Student: A tyrosine on one strand of the target is ringed by antibody loops. What are we looking at?

The target, a HicB-like antitoxin domain-containing protein from Ligilactobacillus: MEETFVAYPIVITPEKNNEYYQYLVFLPDFGTYCQANSIIEALRVAVKFIRDYALTNELPPMKLELPHSIGEQLVTFVNLEMSN

The starting antibody Fv: VH: QVQLVESGGGVVRPGRSLRLSCAASGFTFSSSDMNWVRQAPGKGLEWVAYIVAYSAGSYYRDSVKGRFTISRDDSKNTLYLQMNSLRTEDTAVYYCARNLRVKVRDMYIPLLFEVWGLGTTVTVSS VL: DIVMTQSPLSLSVTPGEPASISCRSSQSLVFVFGNSLLDWYLQKPGHSPQLLIYLASNRASGVPDRFSGSGSGTEYTLKISRVEAEDVGVYYCMQMLNHIATFGQGTKLEIK

Predicted starting complex, target first:
Amino acid sequence: MEETFVAYPIVITPEKNNEYYQYLVFLPDFGTYCQANSIIEALRVAVKFIRDYALTNELPPMKLELPHSIGEQLVTFVNLEMSN
Amino acid sequence: QVQLVESGGGVVRPGRSLRLSCAASGFTFSSSDMNWVRQAPGKGLEWVAYIVAYSAGSYYRDSVKGRFTISRDDSKNTLYLQMNSLRTEDTAVYYCARNLRVKVRDMYIPLLFEVWGLGTTVTVSS
Amino acid sequence: DIVMTQSPLSLSVTPGEPASISCRSSQSLVFVFGNSLLDWYLQKPGHSPQLLIYLASNRASGVPDRFSGSGSGTEYTLKISRVEAEDVGVYYCMQMLNHIATFGQGTKLEIK
């Protein structure tokens, strides 16, 4: 029984600095953040984090539920293929 | 210049409620991760609850789940702990604490309990 | 929950002598990239706790270089190369892996 895909929610919050937006990317099942300059980058860095996490840690159980969005937050799943 | 001031402690009977407040100044409160930590008389430190920046999540020690609610009002720079169904074992000094994040490569880990308030005392007794 | 066990629970040290405090966790505290999510705190008498060491070995701002931290996995050590009177208090290790923080029982350091 080999799992090839995992999915985890992320919470993306826009943070306006003086001159540009940054996005704070929270991974609730991992308790950590990434930063990104775009929504597309937010998805990419979240996937990268989960892949790096899996190198040294057992992945948390998958919950197929999205957290509620608050204010300007964007909430989505990221998917990734786990390879051997 | 960074300052955390707790209030709302008092003496109450078991089963009653209290609401603790932590007034914050000298930093950008909305983007900060915040904690409550308690210390029973003559005992060690015990983490209670944690709220993520922008209210993106909250976590509790098992013994307070369902009874305590951590919340924040970013417009007032204030952290709250609503404590319901209080028990004698909840008797402690309650500190609020601000996490700083540690950057490790491309990620940030909210680990450092870097700034602490002075505490507010909660006594639950018959 | 991850259990944090400190040893010894009490130390009595002559000023100028070294001190060592160990902290053992019930499971590995190693996170991504080999980092251990382990802090050390000092609570001086009558004061709030203050951060000394983070990620097992990094000194917090303003912490004297006589304090050092080491370890990985499940075993960690705080060392004070030369104890001073101002170092009196209770030392706690703390982990925050898996969203839940856990403190050790504390080690009380006193001057002989």
């Amino acid at each position: 029984m080999e799992e090839t895909f995992v999915a985890y929610p992320i919470v993306i919050t826009p943070e306006k600095n003086n001159e540009y937006y940054q996005y704070l990317v929270f991974l609730p099942d991992f308790g950590t953040y990434c930063q990104a300059n775009s929504i597309i980058e937010a998805l990419r860095v979240a996937v990268k984090f989960i892949r790096d996490y899996a190198l040294t840690n057992e992945l948390p159980p998958m919950k197929l539920e999205l957290p509620h969005s608050i204010g300007e937050q964007l909430v989505t799943f990221v998917n990734l293929e786990m390879s051997n | 210049q960074v300052q955390l001031v707790e209030s709302g402690g008092g003496v109450v009977r078991p089963g009653r409620s209290l609401r603790l407040s932590c007034a914050a100044s000298g930093f950008t409160f909305s983007s900060s991760d915040m904690n409550w930590v308690r210390q029973a008389p003559g005992k060690g430190l015990e983490w209670v609850a944690y709220i993520v920046a922008y209210s993106a999540g909250s976590y509790y020690r098992d013994s307070v789940k369902g009874r305590f609610t951590i919340s924040r009002d970013d417009s007032k720079n204030t952290l709250y702990l609503q404590m319901n169904s209080l028990r004698t074992e909840d008797t402690a000094v309650y500190y609020c604490a601000r996490n700083l994040r540690v950057k490790v490569r491309d990620m940030y880990i909210p680990l450092l309990f870097e700034v602490w308030g002075l505490g507010t005392t909660v006594t639950v007794s018959s | 929950d991850i259990v944090m066990t400190q040893s010894p629970l009490s130390l009595s040290v002559t000023p100028g002598e070294p001190a060592s405090i160990s902290c053992r966790s019930s499971q590995s505290l190693v996170f991504v990239f080999g980092n251990s999510l382990l802090d050390w705190y000092l609570q001086k008498p009558g004061h709030s706790p203050q951060l000394l060491i983070y990620l097992a070995s990094n000194r917090a701002s303003g912490v004297p270089d006589r304090f050092s931290g080491s370890g990985s996995g499940t075993e960690y050590t705080l060392k004070i190369s030369r104890v001073e009177a101002e170092d009196v208090g209770v030392y706690y290790c703390m982990q925050m892996l898996n969203h839940i923080a856990t403190f050790g029982q504390g080690t009380k350091l006193e001057i002989k």

Tutor: That is target Y33, which all three VH loops contact. Antibody residues carry VH or VL, bare numbers belong to the target, and numbering is sequential along each chain. Every structure and binding effect here is computed, not measured. Each mutant is compared with the reference, the best design so far.

Student: VH Y54 lies against T13, E15 and L24, hydrogen-bonding to E15 and, through its backbone, Q73. VH Y108 pairs backbones with Y33 and hydrogen-bonds to Q35. Does VH Y54S + VH Y108T bind more or less avidly?

Tutor: Far less avidly, by prediction. No reliable pose emerges. Both small side chains probably leave gaps, but their effects can't be separated.

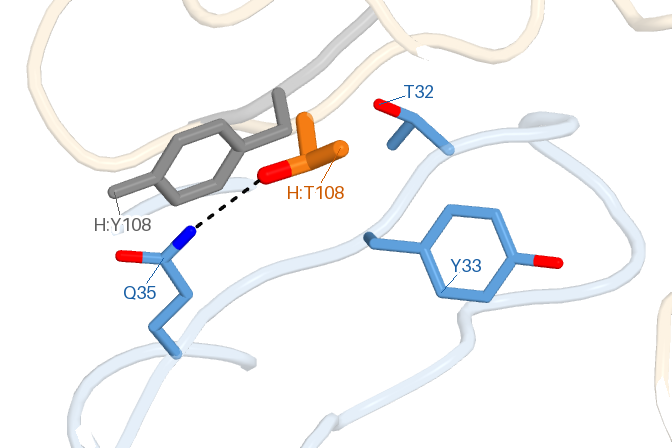
VH Y108T near T32, Y33 and Q35, with the old side chain gray, the new one orange and target residues blue. Throughout, dashed lines are the polar contacts of just the one model drawn; the text counts only contacts that most of the models share.

Student: VH D33 hydrogen-bonds to Y33, and VH R101 rests against it. Is VH D33G + VH R101Y a stronger binder?

Tutor: No, it's predicted to be far weaker, with no trustworthy placement. The pair may dismantle the polar surroundings of Y33.

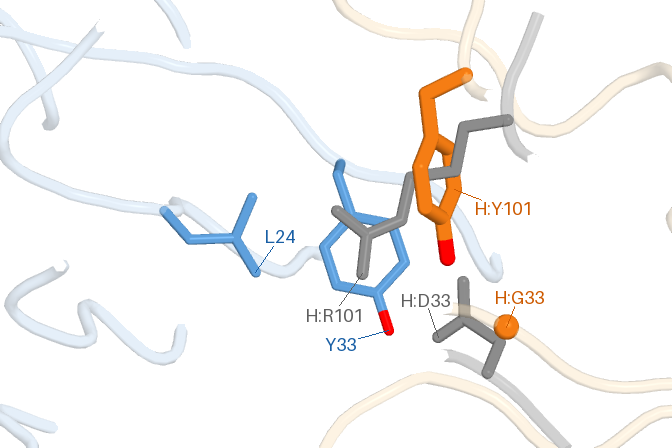
VH D33G + VH R101Y near target L24 and Y33.

Student: VH Y59 hydrogen-bonds to the P28 backbone, as VH Y54 does to E15. Is VH Y54H + VH Y59I an upgrade?

Tutor: No, a large predicted downgrade, and the pose is uncertain. Isoleucine has no hydroxyl to offer P28, though either swap could be responsible.

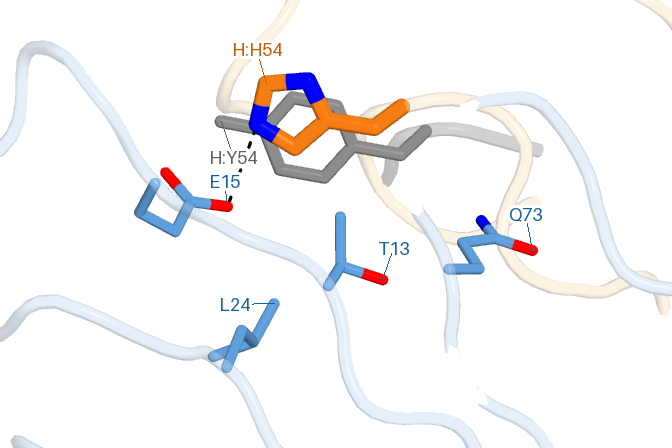
VH Y54H near target T13, E15, L24 and Q73.

Student: What would you expect from VH Y54M alone, replacing the ring over T13, E15 and L24?

Tutor: Probably weaker binding. There is no dependable structure, but methionine lacks both the flat ring and the hydroxyl, so greasy bulk alone seems insufficient.

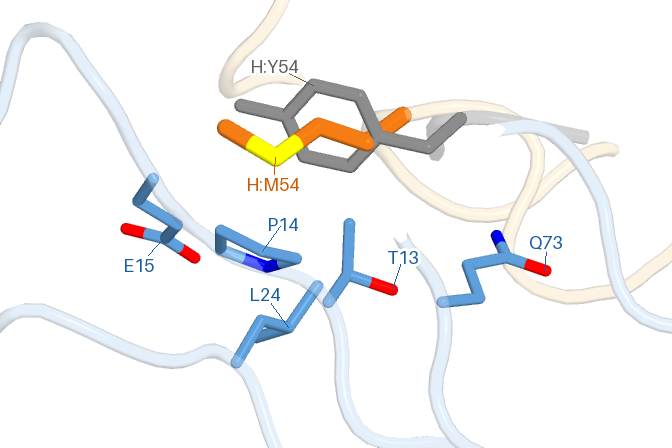
VH Y54M near target T13, E15, L24 and Q73.

Student: VL H99 hydrogen-bonds to the P28 backbone and lies along D29, F30 and G31. Is the interaction reinforced by VH Y54N + VL H99Y?

Tutor: No, likely badly undermined, with no settled pose. Asparagine may fall short of E15, and tyrosine may crowd the P28 loop.

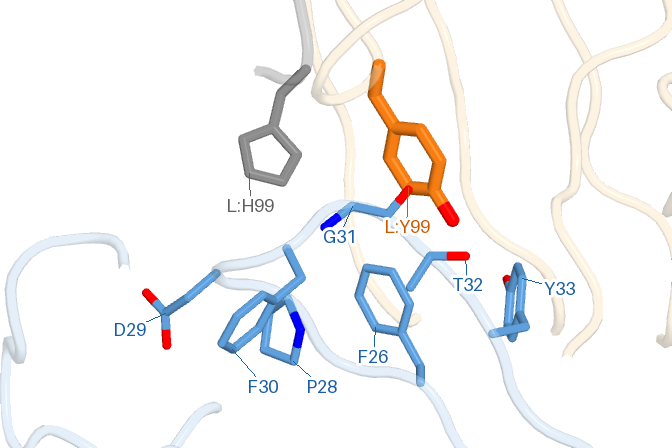
VL H99Y near target P28, D29, F30 and G31.

Student: VH V52 touches F26 and Y33. Does VH V52I + VH Y54V, which also replaces the partner of E15, bind more or less avidly?

Tutor: Much less avidly, the prediction says. The geometry is unresolved, but valine's side chain cannot hydrogen-bond, and isoleucine might fit poorly against those rings.

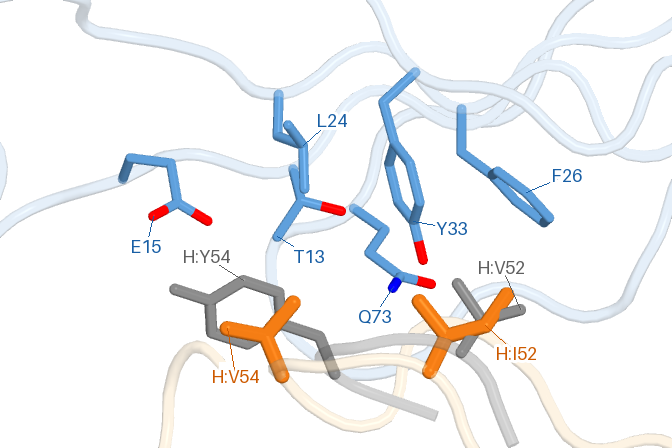
VH V52I + VH Y54V near target T13, E15, L24, F26 and Y33.

Student: VH M107 leans on F49 in a helix, while VL H99 lines the P28 loop. Is VH M107I + VL H99N a stronger binder?

Tutor: Yes, predicted stronger, so it becomes the reference. VH I107 touches C34 as well as F49, and VL N99 keeps the P28 bond without the other loop contacts. VL V32 gains F49, while VH V52 loses Y33. A stiffer hydrophobic side chain or a smaller polar one could explain the gain.

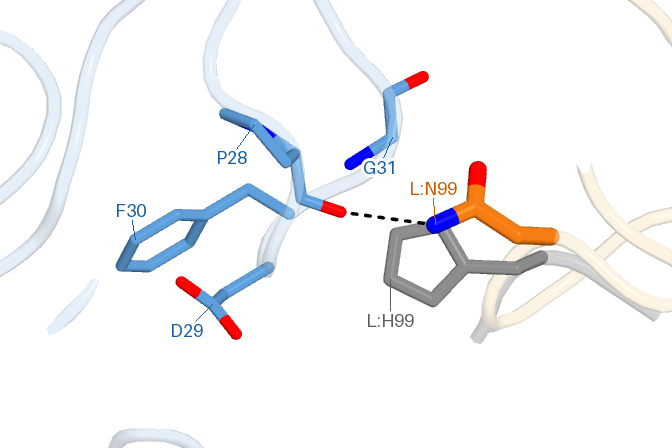
VL H99N near target P28, D29, F30 and G31.

Student: VH G57 only grazes F26, and VH Y54 still covers T13, E15 and L24. Is VH Y54H + VH G57K an upgrade?

Tutor: No, more of a predicted sidegrade, so the reference stays. Histidine covers less surface but keeps T13 and the bonds to E15 and Q73, while lysine hardly meets F26. A polar ring seems adequate in this setting.

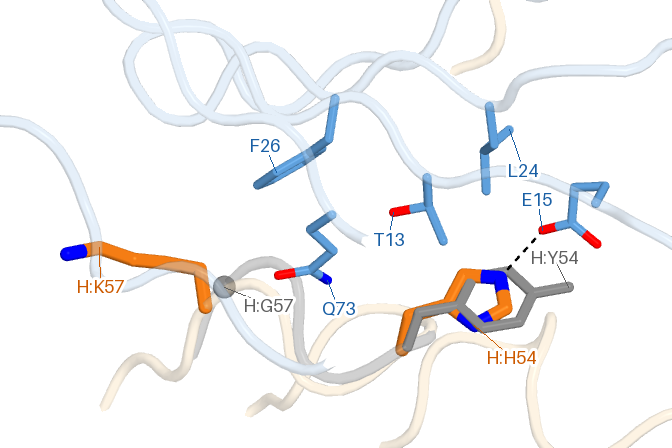
VH Y54H + VH G57K near target T13, E15, L24, F26 and Q73.

Student: VH D33 now just brushes Y33, and VL N99 bonds to P28. What should VH D33L + VL N99Y do to binding?

Tutor: Probably weaken it greatly. No convincing pose results. Lost polarity beside Y33 and added bulk against the loop are both plausible causes.

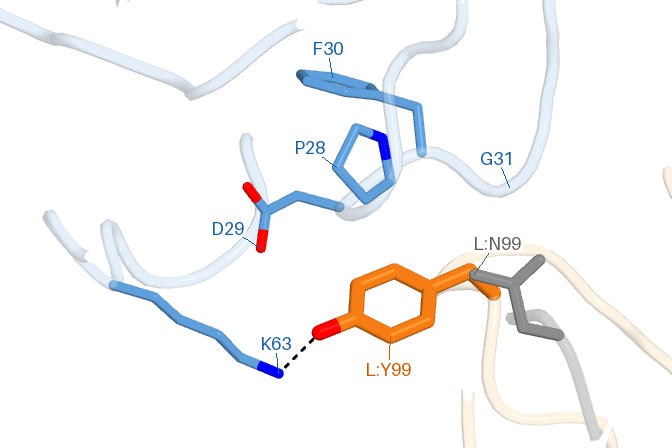
VL N99Y near target P28, D29, F30, G31 and K63.

Student: VH L112 has no lasting contact with the target. Is the interaction reinforced by VH L112A?

Tutor: Yes, likely reinforced, and the swap is kept. Alanine makes no consistent contact either, but VH V52 and the VH A53 backbone regain Y33, while VH Y59 eases off F26. The effect looks indirect, perhaps through how the loops settle.

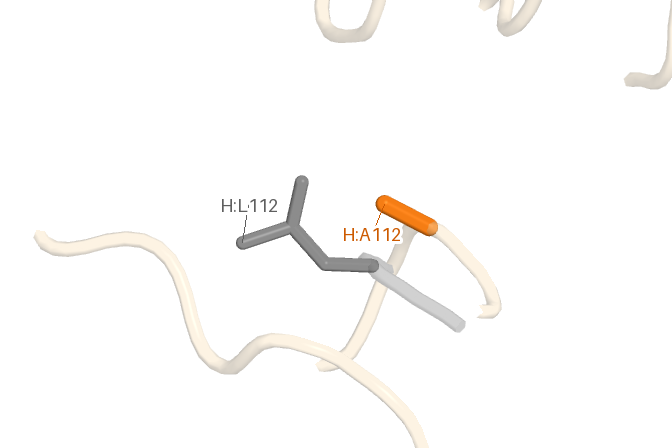
VH L112A, with no target residue close enough to draw.

Student: VH Y108 pairs backbones with Y33 and rests on Y33 and Q35. Does VH Y108L bind more or less avidly?

Tutor: Far more avidly, as modelled, making it the new reference. Leucine retains those contacts, and its backbone adds a hydrogen bond to T32. The smaller side chain may let the loop sit better along the strand.

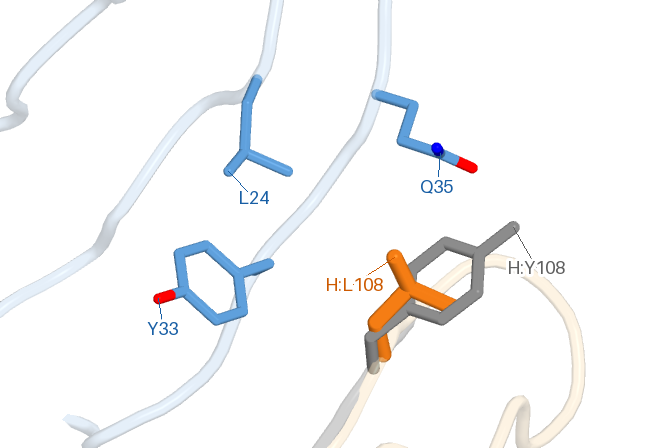
VH Y108L near target L24, Y33 and Q35.

Student: In this reference, VH D33 touches Y33 and hydrogen-bonds to it. Is VH D33L alone a stronger binder?

Tutor: No, it's computed to be much weaker. Leucine touches Y33 but loses the bond. VH R101 leaves Y33 for a salt bridge with E15, and VH D106 loses its bridge to K48, although VH Y59 regains P28. The aspartate probably organizes a polar network around Y33.

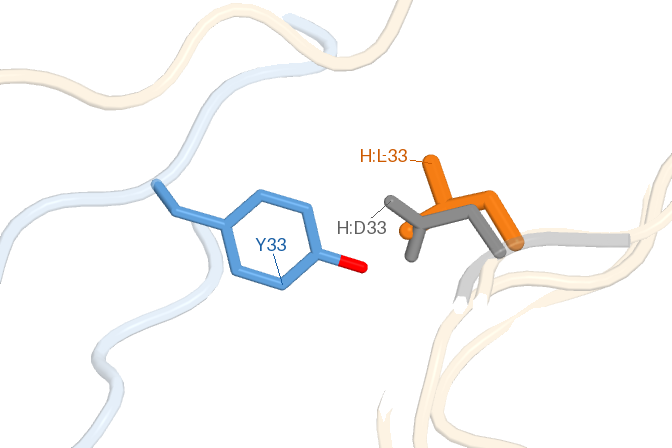
VH D33L beside target Y33.

Student: VL F31 sits against T32, F49 and Y53. Is VL F31M an upgrade?

Tutor: No, a sidegrade by prediction, and it isn't kept. Methionine holds T32 and Y53 but loses F49, and the bond from VH L108 to T32 disappears. The ring seems dispensable.

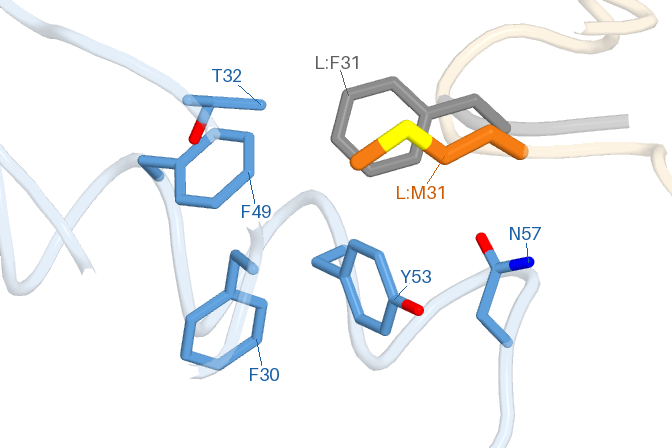
VL F31M near target T32, F49 and Y53.

Student: VH Y59 now skims F26 and P28, while VH L108 engages T32, Y33 and Q35. What would you expect of VH Y59T + VH L108Y?

Tutor: Probably far weaker binding. Threonine makes no stable contact, the T32 bond goes, and VH V52 and VH A53 lose Y33, despite new contacts by VH I107 and VL N99. Undoing the favorable leucine plausibly explains much of it, though threonine may contribute.

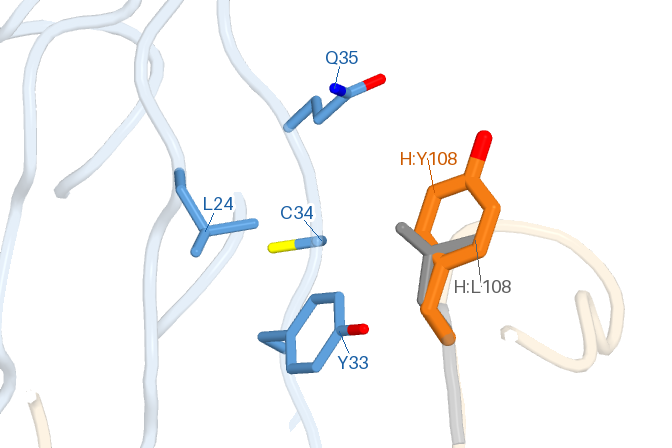
VH L108Y near target L24, Y33, C34 and Q35.

Student: Is the interaction reinforced by VL F31K, putting a charge where the ring meets T32, F49 and Y53?

Tutor: No, likely left as is, and the reference stands. Lysine keeps Y53, and its backbone bonds to N57, perhaps offsetting lost packing. The K48 salt bridge and the T32 bond both vanish, so neither seems essential.

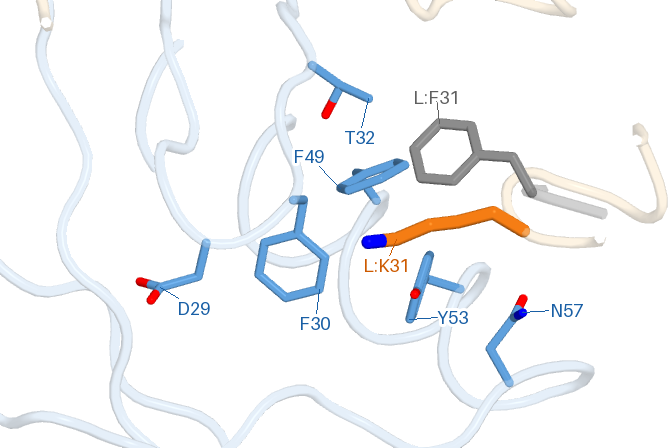
VL F31K near target T32, F49, Y53 and N57.

Student: Which design comes out best?

Tutor: The one carrying VH M107I + VH Y108L + VH L112A + VL H99N. It is predicted to bind far better than the start, with a confidently modelled interface.

Its sequence: VH: QVQLVESGGGVVRPGRSLRLSCAASGFTFSSSDMNWVRQAPGKGLEWVAYIVAYSAGSYYRDSVKGRFTISRDDSKNTLYLQMNSLRTEDTAVYYCARNLRVKVRDILIPLAFEVWGLGTTVTVSS VL: DIVMTQSPLSLSVTPGEPASISCRSSQSLVFVFGNSLLDWYLQKPGHSPQLLIYLASNRASGVPDRFSGSGSGTEYTLKISRVEAEDVGVYYCMQMLNNIATFGQGTKLEIK

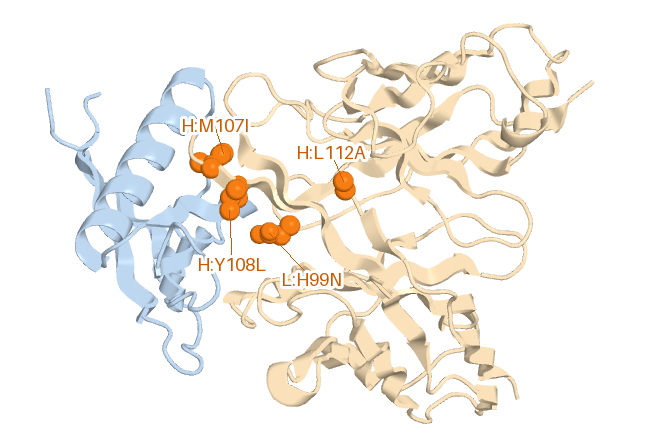
The final complex, target pale blue and binder pale orange, with side chains that differ from the start as orange spheres.

Student: So what does this target want from a binder?

Tutor: The predictions favor surrounding Y33, with hydrogen bonds from VH D33, VH R101 and the VH A53 backbone, and nonpolar contact from VH V52 and VH P110. At VH 108, where the backbones pair, they prefer leucine to tyrosine, and at VH 112, away from the target, alanine to leucine.

Beside E15, they favor a hydrogen-bonding ring at VH 54. Hydrophobic VH I107 against F49 and compact, polar VL N99 against P28 are supported only as a pair. VL 31 is tolerant, with phenylalanine, methionine and lysine all reaching Y53.

They argue against leucine at VH 33 and against giving up the ring at VH 54. Tyrosine at VL 99 also looks worth avoiding, though it appears only alongside other swaps.